User: The target is a bacterial (S)-ureidoglycine aminohydrolase cupin domain-containing protein.

Target sequence: MKDVYIRKPNDKERRLLESCPIWEHEPAQWDAEYDERCETCLIIEGTAVVSGSDGQTYAFTRGDLVTFRPNMSCVWKVLEKIRKHYLFDMDTDEHSASS

Starting nanobody sequence: QWQLVESGGGLVQAGGSLRLSCTASGFTYRILGMGWYRQTAGNEREWVAFISTRGDTFYADSVKGRFTISRDNAKNTVYLQMNSLKPEDTAVYYCAALTIDDGDGERIVYEYWGQGTPVTVSS

Co-folded model of the target and the binder:
Amino acid sequence: MKDVYIRKPNDKERRLLESCPIWEHEPAQWDAEYDERCETCLIIEGTAVVSGSDGQTYAFTRGDLVTFRPNMSCVWKVLEKIRKHYLFDMDTDEHSASS
Amino acid sequence: QWQLVESGGGLVQAGGSLRLSCTASGFTYRILGMGWYRQTAGNEREWVAFISTRGDTFYADSVKGRFTISRDNAKNTVYLQMNSLKPEDTAVYYCAALTIDDGDGERIVYEYWGQGTPVTVSS
Repeated sequence: MKDVYIRKPNDKERRLLESCPIWEHEPAQWDAEYDERCETCLIIEGTAVVSGSDGQTYAFTRGDLVTFRPNMSCVWKVLEKIRKHYLFDMDTDEHSASS
Repeated sequence: QWQLVESGGGLVQAGGSLRLSCTASGFTYRILGMGWYRQTAGNEREWVAFISTRGDTFYADSVKGRFTISRDNAKNTVYLQMNSLKPEDTAVYYCAALTIDDGDGERIVYEYWGQGTPVTVSS
């Protein structure tokens, strides 16, 4: 099972996430620990990579819907100032999920 | 075959300066950026500095203001200018390249490591 899932949002997901708070960060690298909540993000600016404890590194950029596994330990690297909407425990239905 | 060739390490007195360089060649995948890590005996590698292909730079707190990373686009070479060196900076310094394979609709990121170049800062 992957630590990070990346796809394009459908219209419902986009509208929902666009109503959610925005988080932003300048280029940087840090160690991160996710709690028990599942975080789903709509990336609206920038580019980042996340290296998970699964040994994989995931890249995401403007326009991506990104879901982070609960309780993940990872390294974040922001390559270009990032801005994203975020929501915890979003129901993704998987009707537009890719795999 | 890909290569990361590091140079510039050596012995220097505290307060001195060194300039490390690293040249990348033979990479099949697109390079997103390059950076430096360092490692002392018995410890995990510690990130030091990174420069993206767009020129954005960022640094670990322990080296901010003393180290500068830069890139020569024409030569696929990155440099780490290390000023005001302290004994705590003694380590093996590793060049790293961050790459992406996005050719089949999945984005897969790989990080590659050089052989390391030793830096010793004497008091």

All structures and binding effects discussed here are computed, not measured. What does Leu98Ile in the binder's CDR3 do as a first step?

Reply: Predicted affinity is lower with Leu98Ile, so the starting design remains the parent, the best design so far, on which each edit is made. Leu98 rests against the target's Lys77 and Leu79, whereas isoleucine only grazes Lys77. The two side chains are the same size, but isoleucine branches closer to the backbone, which probably leaves its tip poorly placed to reach them.

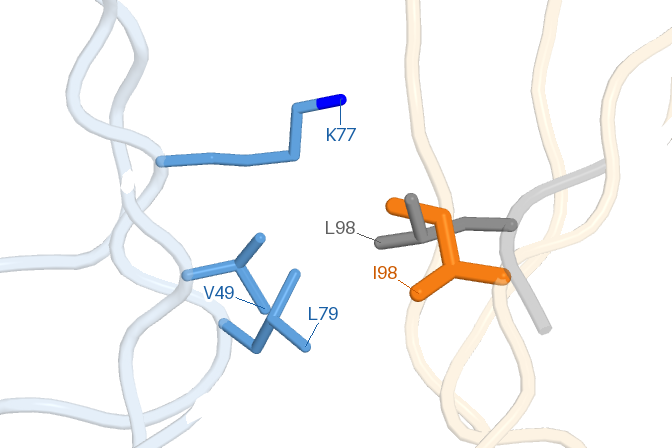
Leu98Ile is shown with the old side chain in gray, the new one in orange, and target residues Val49, Lys77 and Leu79 in blue. These views use one predicted model apiece and draw its polar contacts as dashes; a bond that most other predictions lack is treated as absent in the text.

User: What about Arg107Trp, further along CDR3?

Reply: Arg107Trp is computed to be strongly unfavorable and is not kept. In the parent, Arg107 forms a salt bridge with the target's Asp64. The variant has no reliably predicted placement, so its contacts are unknown. Trading a flexible, positive side chain for a bulky neutral ring plausibly costs both charge pairing and fit.

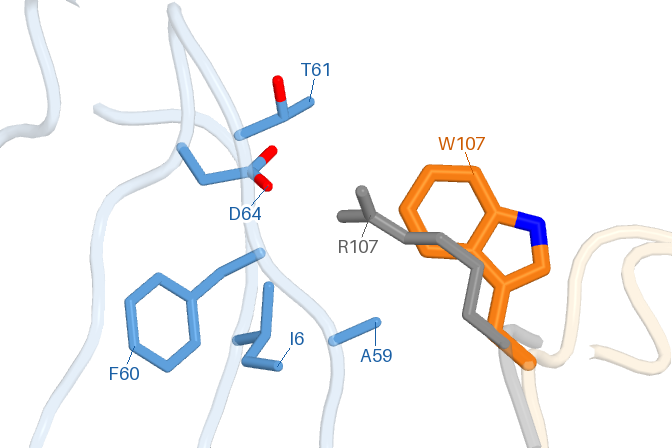
Arg107Trp is overlaid on the parent's pose, with target residues Ile6, Ala59 and Asp64.

User: How does Phe58Thr in CDR2 fare?

Reply: The Phe58Thr variant is expected to be a much weaker binder, so phenylalanine stays. Its ring lies across the target's Pro27, Ala28, Gln29 and Lys77. Where threonine would sit is uncertain, but such a small, polar side chain is unlikely to cover that surface.

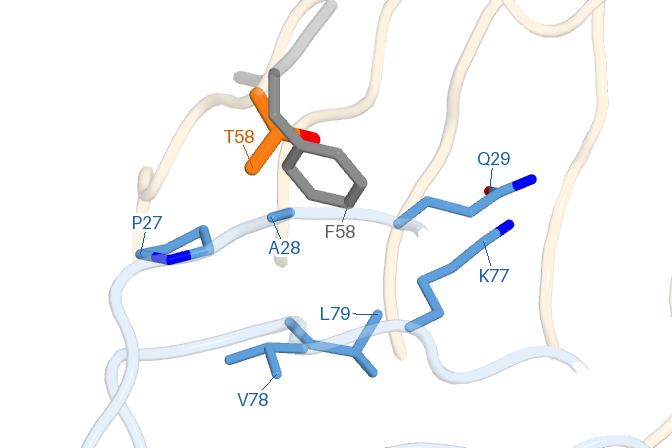
Phe58Thr appears with target residues Pro27, Ala28, Gln29 and Lys77.

User: And Phe58Leu at the same position?

Reply: Phe58Leu is expected to hurt, though less than threonine, and the parent is unchanged. The modelled arrangement is too uncertain to show which of the ring's contacts survive. The order of phenylalanine, leucine and then threonine suggests that hydrophobic bulk matters here, and that a broad, flat ring supplies it best.

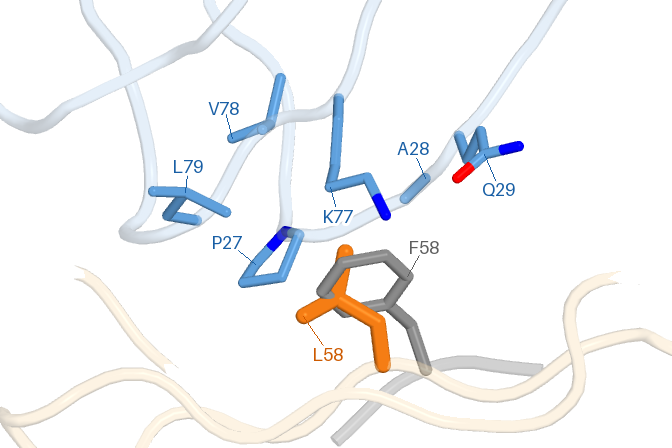
Phe58Leu is shown beside target residues Pro27, Ala28, Gln29 and Lys77.

User: Back in CDR3, what happens with Leu98Ala?

Reply: Predicted affinity is far lower with Leu98Ala, and leucine is retained. No dependable binding geometry emerges, but a lone methyl group could hardly span the distance to the target's Lys77 and Leu79. Together with the milder loss for isoleucine, this suggests that the position needs both reach and a particular shape.

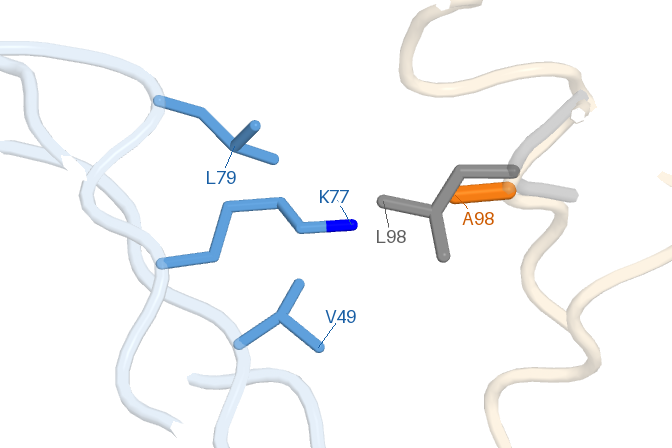
Leu98Ala is drawn with target residues Val49, Lys77 and Leu79.

User: What is the effect of Arg107Leu?

Reply: The predicted effect of Arg107Leu is negative, so arginine stays. Leucine cannot form the salt bridge to the target's Asp64, and the prediction does not settle what it touches instead. Both neutral replacements fall behind arginine, consistent with a role for its charge or its long, flexible chain. Tryptophan's larger penalty may come from its added bulk.

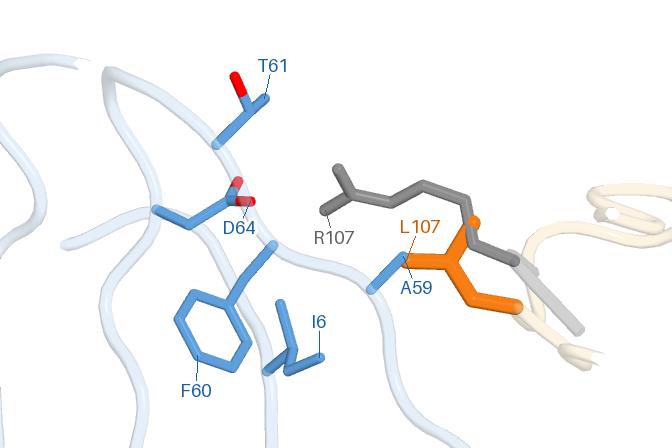
Arg107Leu is superimposed on the parent's pose, with target residues Ile6, Ala59 and Asp64.

User: CDR2 has an arginine too. What does Arg54Ile do?

Reply: Arg54Ile leaves predicted affinity about the same and is not carried forward. Arg54 both lies against the target's Glu80 and forms a salt bridge with it, while isoleucine keeps only the packing. Nearby, the binder's Ser52 gains contact with the target's Leu79 and a hydrogen bond to its backbone, which may offset the lost charge pair.

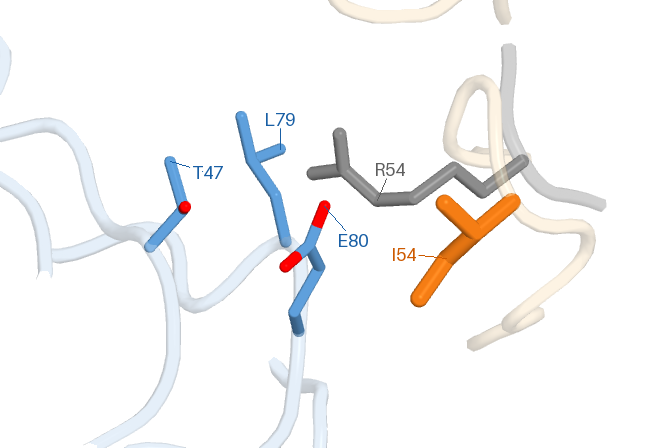
Arg54Ile appears with target residues Thr47, Leu79 and Glu80.

User: What about Leu32Phe in CDR1?

Reply: Leu32Phe is expected to hurt badly and is dropped. Leu32 sits against the target's Leu79, and the variant cannot be placed with confidence. Since both side chains are hydrophobic, the likely problem is that the larger, rigid ring does not fit the available space.

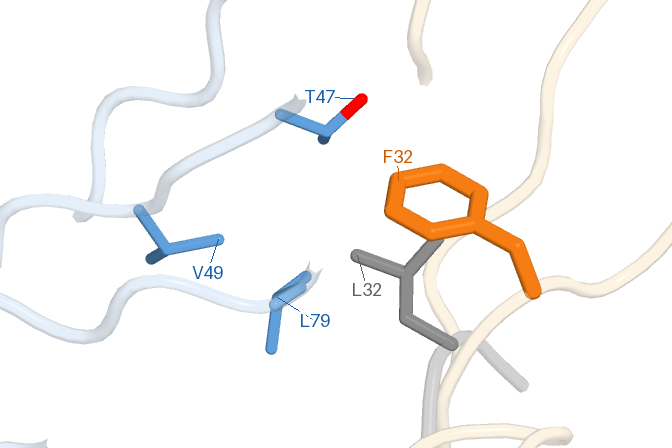
Leu32Phe is shown with target residues Thr47, Val49 and Leu79.

User: How does Arg54Lys compare with the parent?

Reply: Arg54Lys is computed to be roughly neutral, and the parent keeps arginine. Lysine still leans on the target's Glu80 but makes no salt bridge, despite its positive charge. Isoleucine also gives up that bridge without a clear cost, so it seems to contribute little, as is common for charge pairs exposed to water.

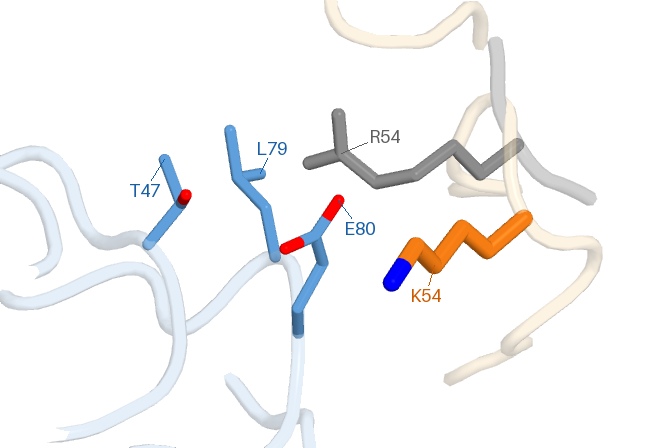
Arg54Lys is drawn beside target residues Thr47, Leu79 and Glu80.

User: The next step is Gly105Pro in CDR3. What happens?

Reply: Predicted affinity is higher with Gly105Pro, and this variant becomes the parent. Glycine has no consistent target contact, and proline only brushes the target's Ile6. More changes elsewhere in the binder: Arg107 now lies against Ile6 and forms a backbone-to-backbone hydrogen bond with the target's Ala59, while Ser52 gains contact with the target's Leu79 and the binder's Leu98 loses it. Proline restricts a backbone that glycine leaves flexible, so it may hold CDR3 in a shape suited to pairing with the target's strand.

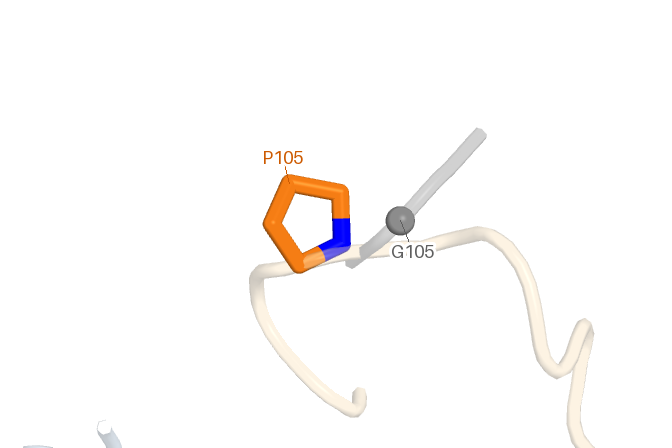
Gly105Pro is shown in close-up, with no target residue near enough to be drawn.

User: On that parent, what does Val109Gln in CDR3 do?

Reply: Val109Gln has a large negative predicted effect, so valine stays. Val109 nestles against the target's Thr57 and Ala59, and its backbone hydrogen-bonds to that of Thr57. The variant's contacts cannot be read reliably. Valine is compact and favors an extended backbone, so a longer, polar glutamine may upset both the packing and the strand pairing.

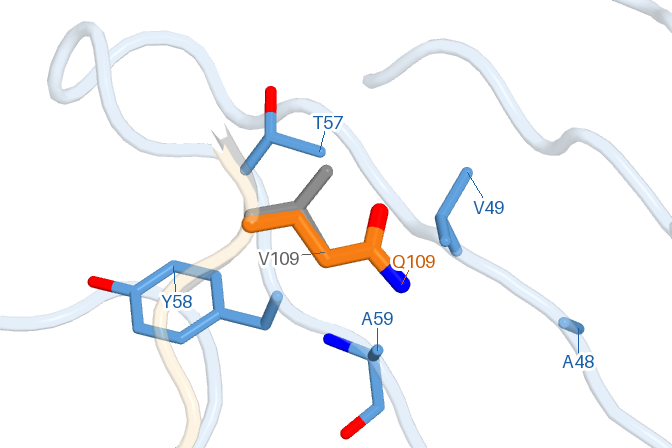
Val109Gln is overlaid on the parent's pose, with target residues Thr57, Tyr58 and Ala59.

User: What about Asp56Ser in CDR2?

Reply: Asp56Ser is computed to be favorable and joins Gly105Pro in the parent. Serine keeps aspartate's contact with the target's Pro27 and adds a hydrogen bond to the target's Glu80. The binder's Ser52 gains a hydrogen bond to that glutamate as well. A likely explanation is that a negative charge near Glu80 gives way to a small hydroxyl that can bond with it.

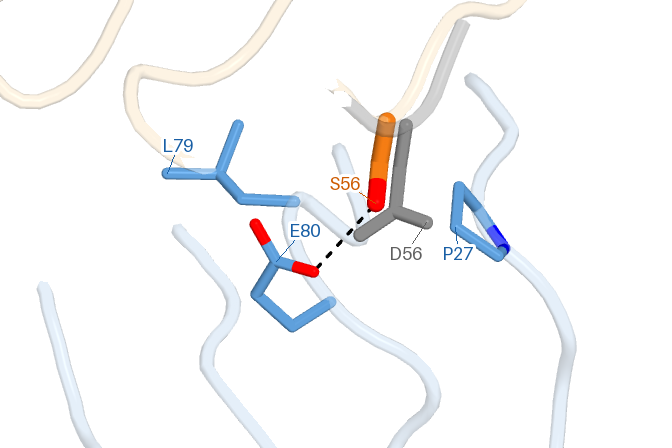
Asp56Ser appears with target residues Pro27, Leu79 and Glu80.

User: How does Val109Leu fare?

Reply: With Val109Leu the nanobody is expected to be a far weaker binder, and the edit is set aside. There is no trustworthy structure to show what becomes of valine's contacts with the target's Thr57 and Ala59. Hydrophobicity alone appears insufficient: leucine and glutamine are both longer than valine, and both lack its branch next to the backbone.

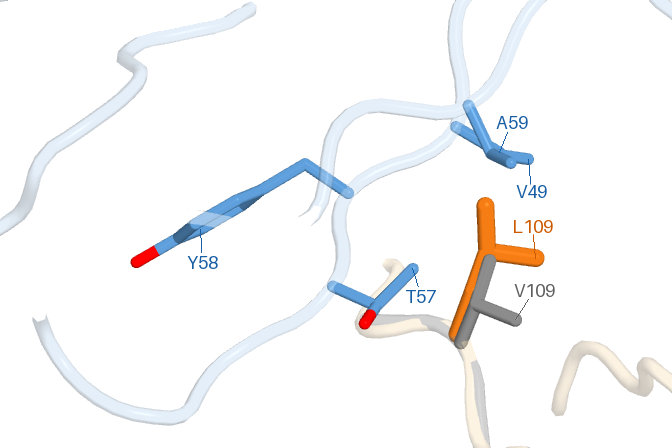
Val109Leu is laid onto the parent's pose, with target residues Thr57, Tyr58 and Ala59.

User: And Phe50Tyr in CDR2?

Reply: Predicted affinity is essentially unchanged by Phe50Tyr, so the parent stands. Phenylalanine touches the target's Lys77 and Leu79, while tyrosine touches only Lys77. The added hydroxyl seems to be tolerated, but it finds no hydrogen-bond partner on the target.

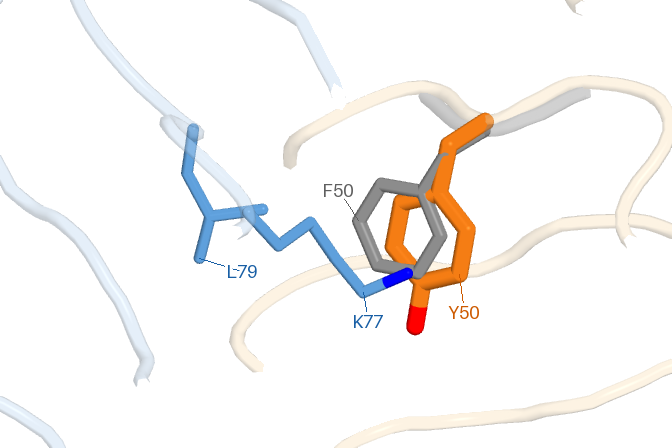
Phe50Tyr is shown with target residues Lys77 and Leu79.

User: What does Arg54Ser do?

Reply: Arg54Ser is computed to be unfavorable and is not adopted. In this parent Arg54 simply rests on the target's Glu80. Serine keeps that contact, and both it and the binder's Ser56 gain hydrogen bonds to the backbone of the target's Leu79. However, the binder's Ser52 and Ser56 lose their bonds to Glu80, and its Leu32 loses contact with Leu79. Isoleucine and lysine are tolerated, albeit in an earlier parent, so a larger side chain here may keep its neighbors in position.

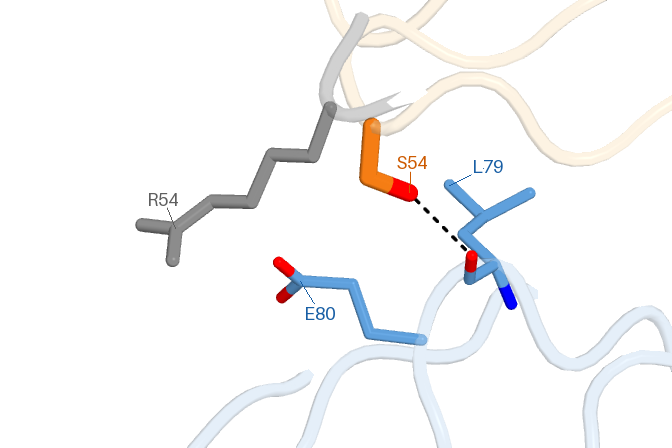
Arg54Ser is drawn with target residues Leu79 and Glu80.

User: What happens with Gly33Ala in CDR1?

Reply: Gly33Ala is expected to help, and it is carried forward. Glycine makes no lasting contact with the target, whereas alanine meets the target's Leu79. The binder's Phe50 gives up its own contact with that leucine. The added methyl group probably fills a small gap beside this hydrophobic side chain.

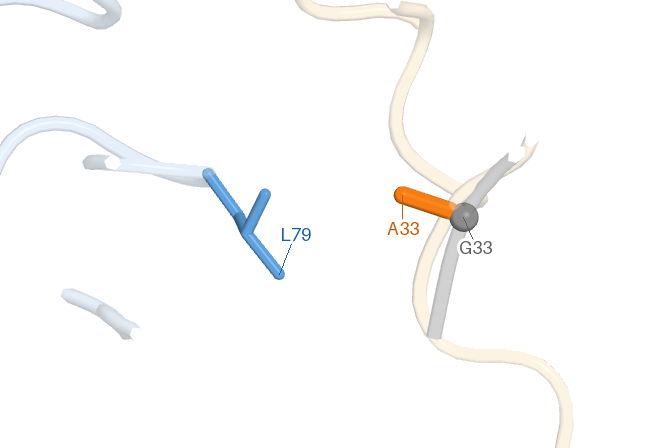
Gly33Ala appears beside target residue Leu79.

User: Which design is best overall?

Reply: It is the one combining Gly33Ala, Asp56Ser and Gly105Pro. Its predicted affinity is far higher than that of the starting design, and its interface is modelled with confidence.

Final sequence: QWQLVESGGGLVQAGGSLRLSCTASGFTYRILAMGWYRQTAGNEREWVAFISTRGSTFYADSVKGRFTISRDNAKNTVYLQMNSLKPEDTAVYYCAALTIDDGDPERIVYEYWGQGTPVTVSS

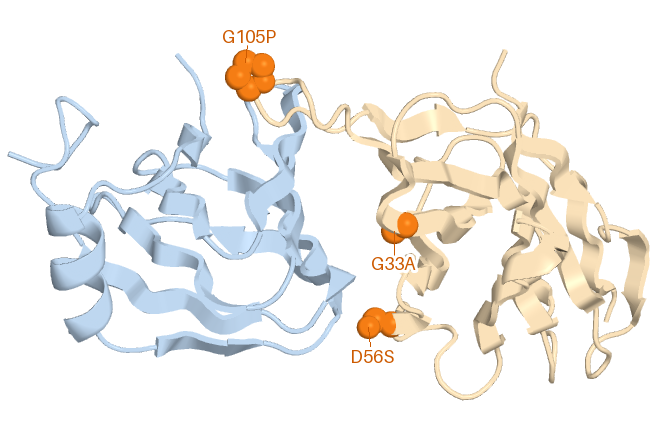
The whole final complex is shown with the target in pale blue, the binder in pale orange, and the side chains that differ from the start as orange spheres.

User: What does this target want from a binder?

Reply: The predictions favor closely fitted hydrophobic side chains around the target's Lys77 and Leu79. The binder's Leu32 and Ala33 meet Leu79, its Phe50 and Leu98 meet Lys77, and its Phe58 spans both along with the target's Pro27 to Gln29. That calls for leucine at binder positions 32 and 98, alanine at 33, and aromatic rings at 50 and 58. In the framework, Tyr37 hydrogen-bonds to the target's Lys77 and Trp47 touches the target's Gln29, though no edit tests either.

Around the target's Glu80, they favor small hydrogen-bond donors, the binder's Ser52 and Ser56, together with a side chain larger than serine at position 54, which apparently need not be charged.

Along the target's strand from Gln56 to Ala59, they favor backbone pairing with CDR3 through Arg107 and a compact Val109, probably steadied by Pro105. Arginine is the best residue tried at 107, although in the final model it contacts the target's Ile6 and Ala59 and no longer bridges to Asp64. The binder's Ile108 lies on the target's Gln56 and Tyr58, and the binder's Glu106 pairs with the target's Lys2, both untested.

On the binder, the predictions argue against shrinking positions 58 or 98, moving the branch at 98, enlarging 32 or 109, making 107 hydrophobic, cutting 54 down to serine, or leaving a negative charge at 56.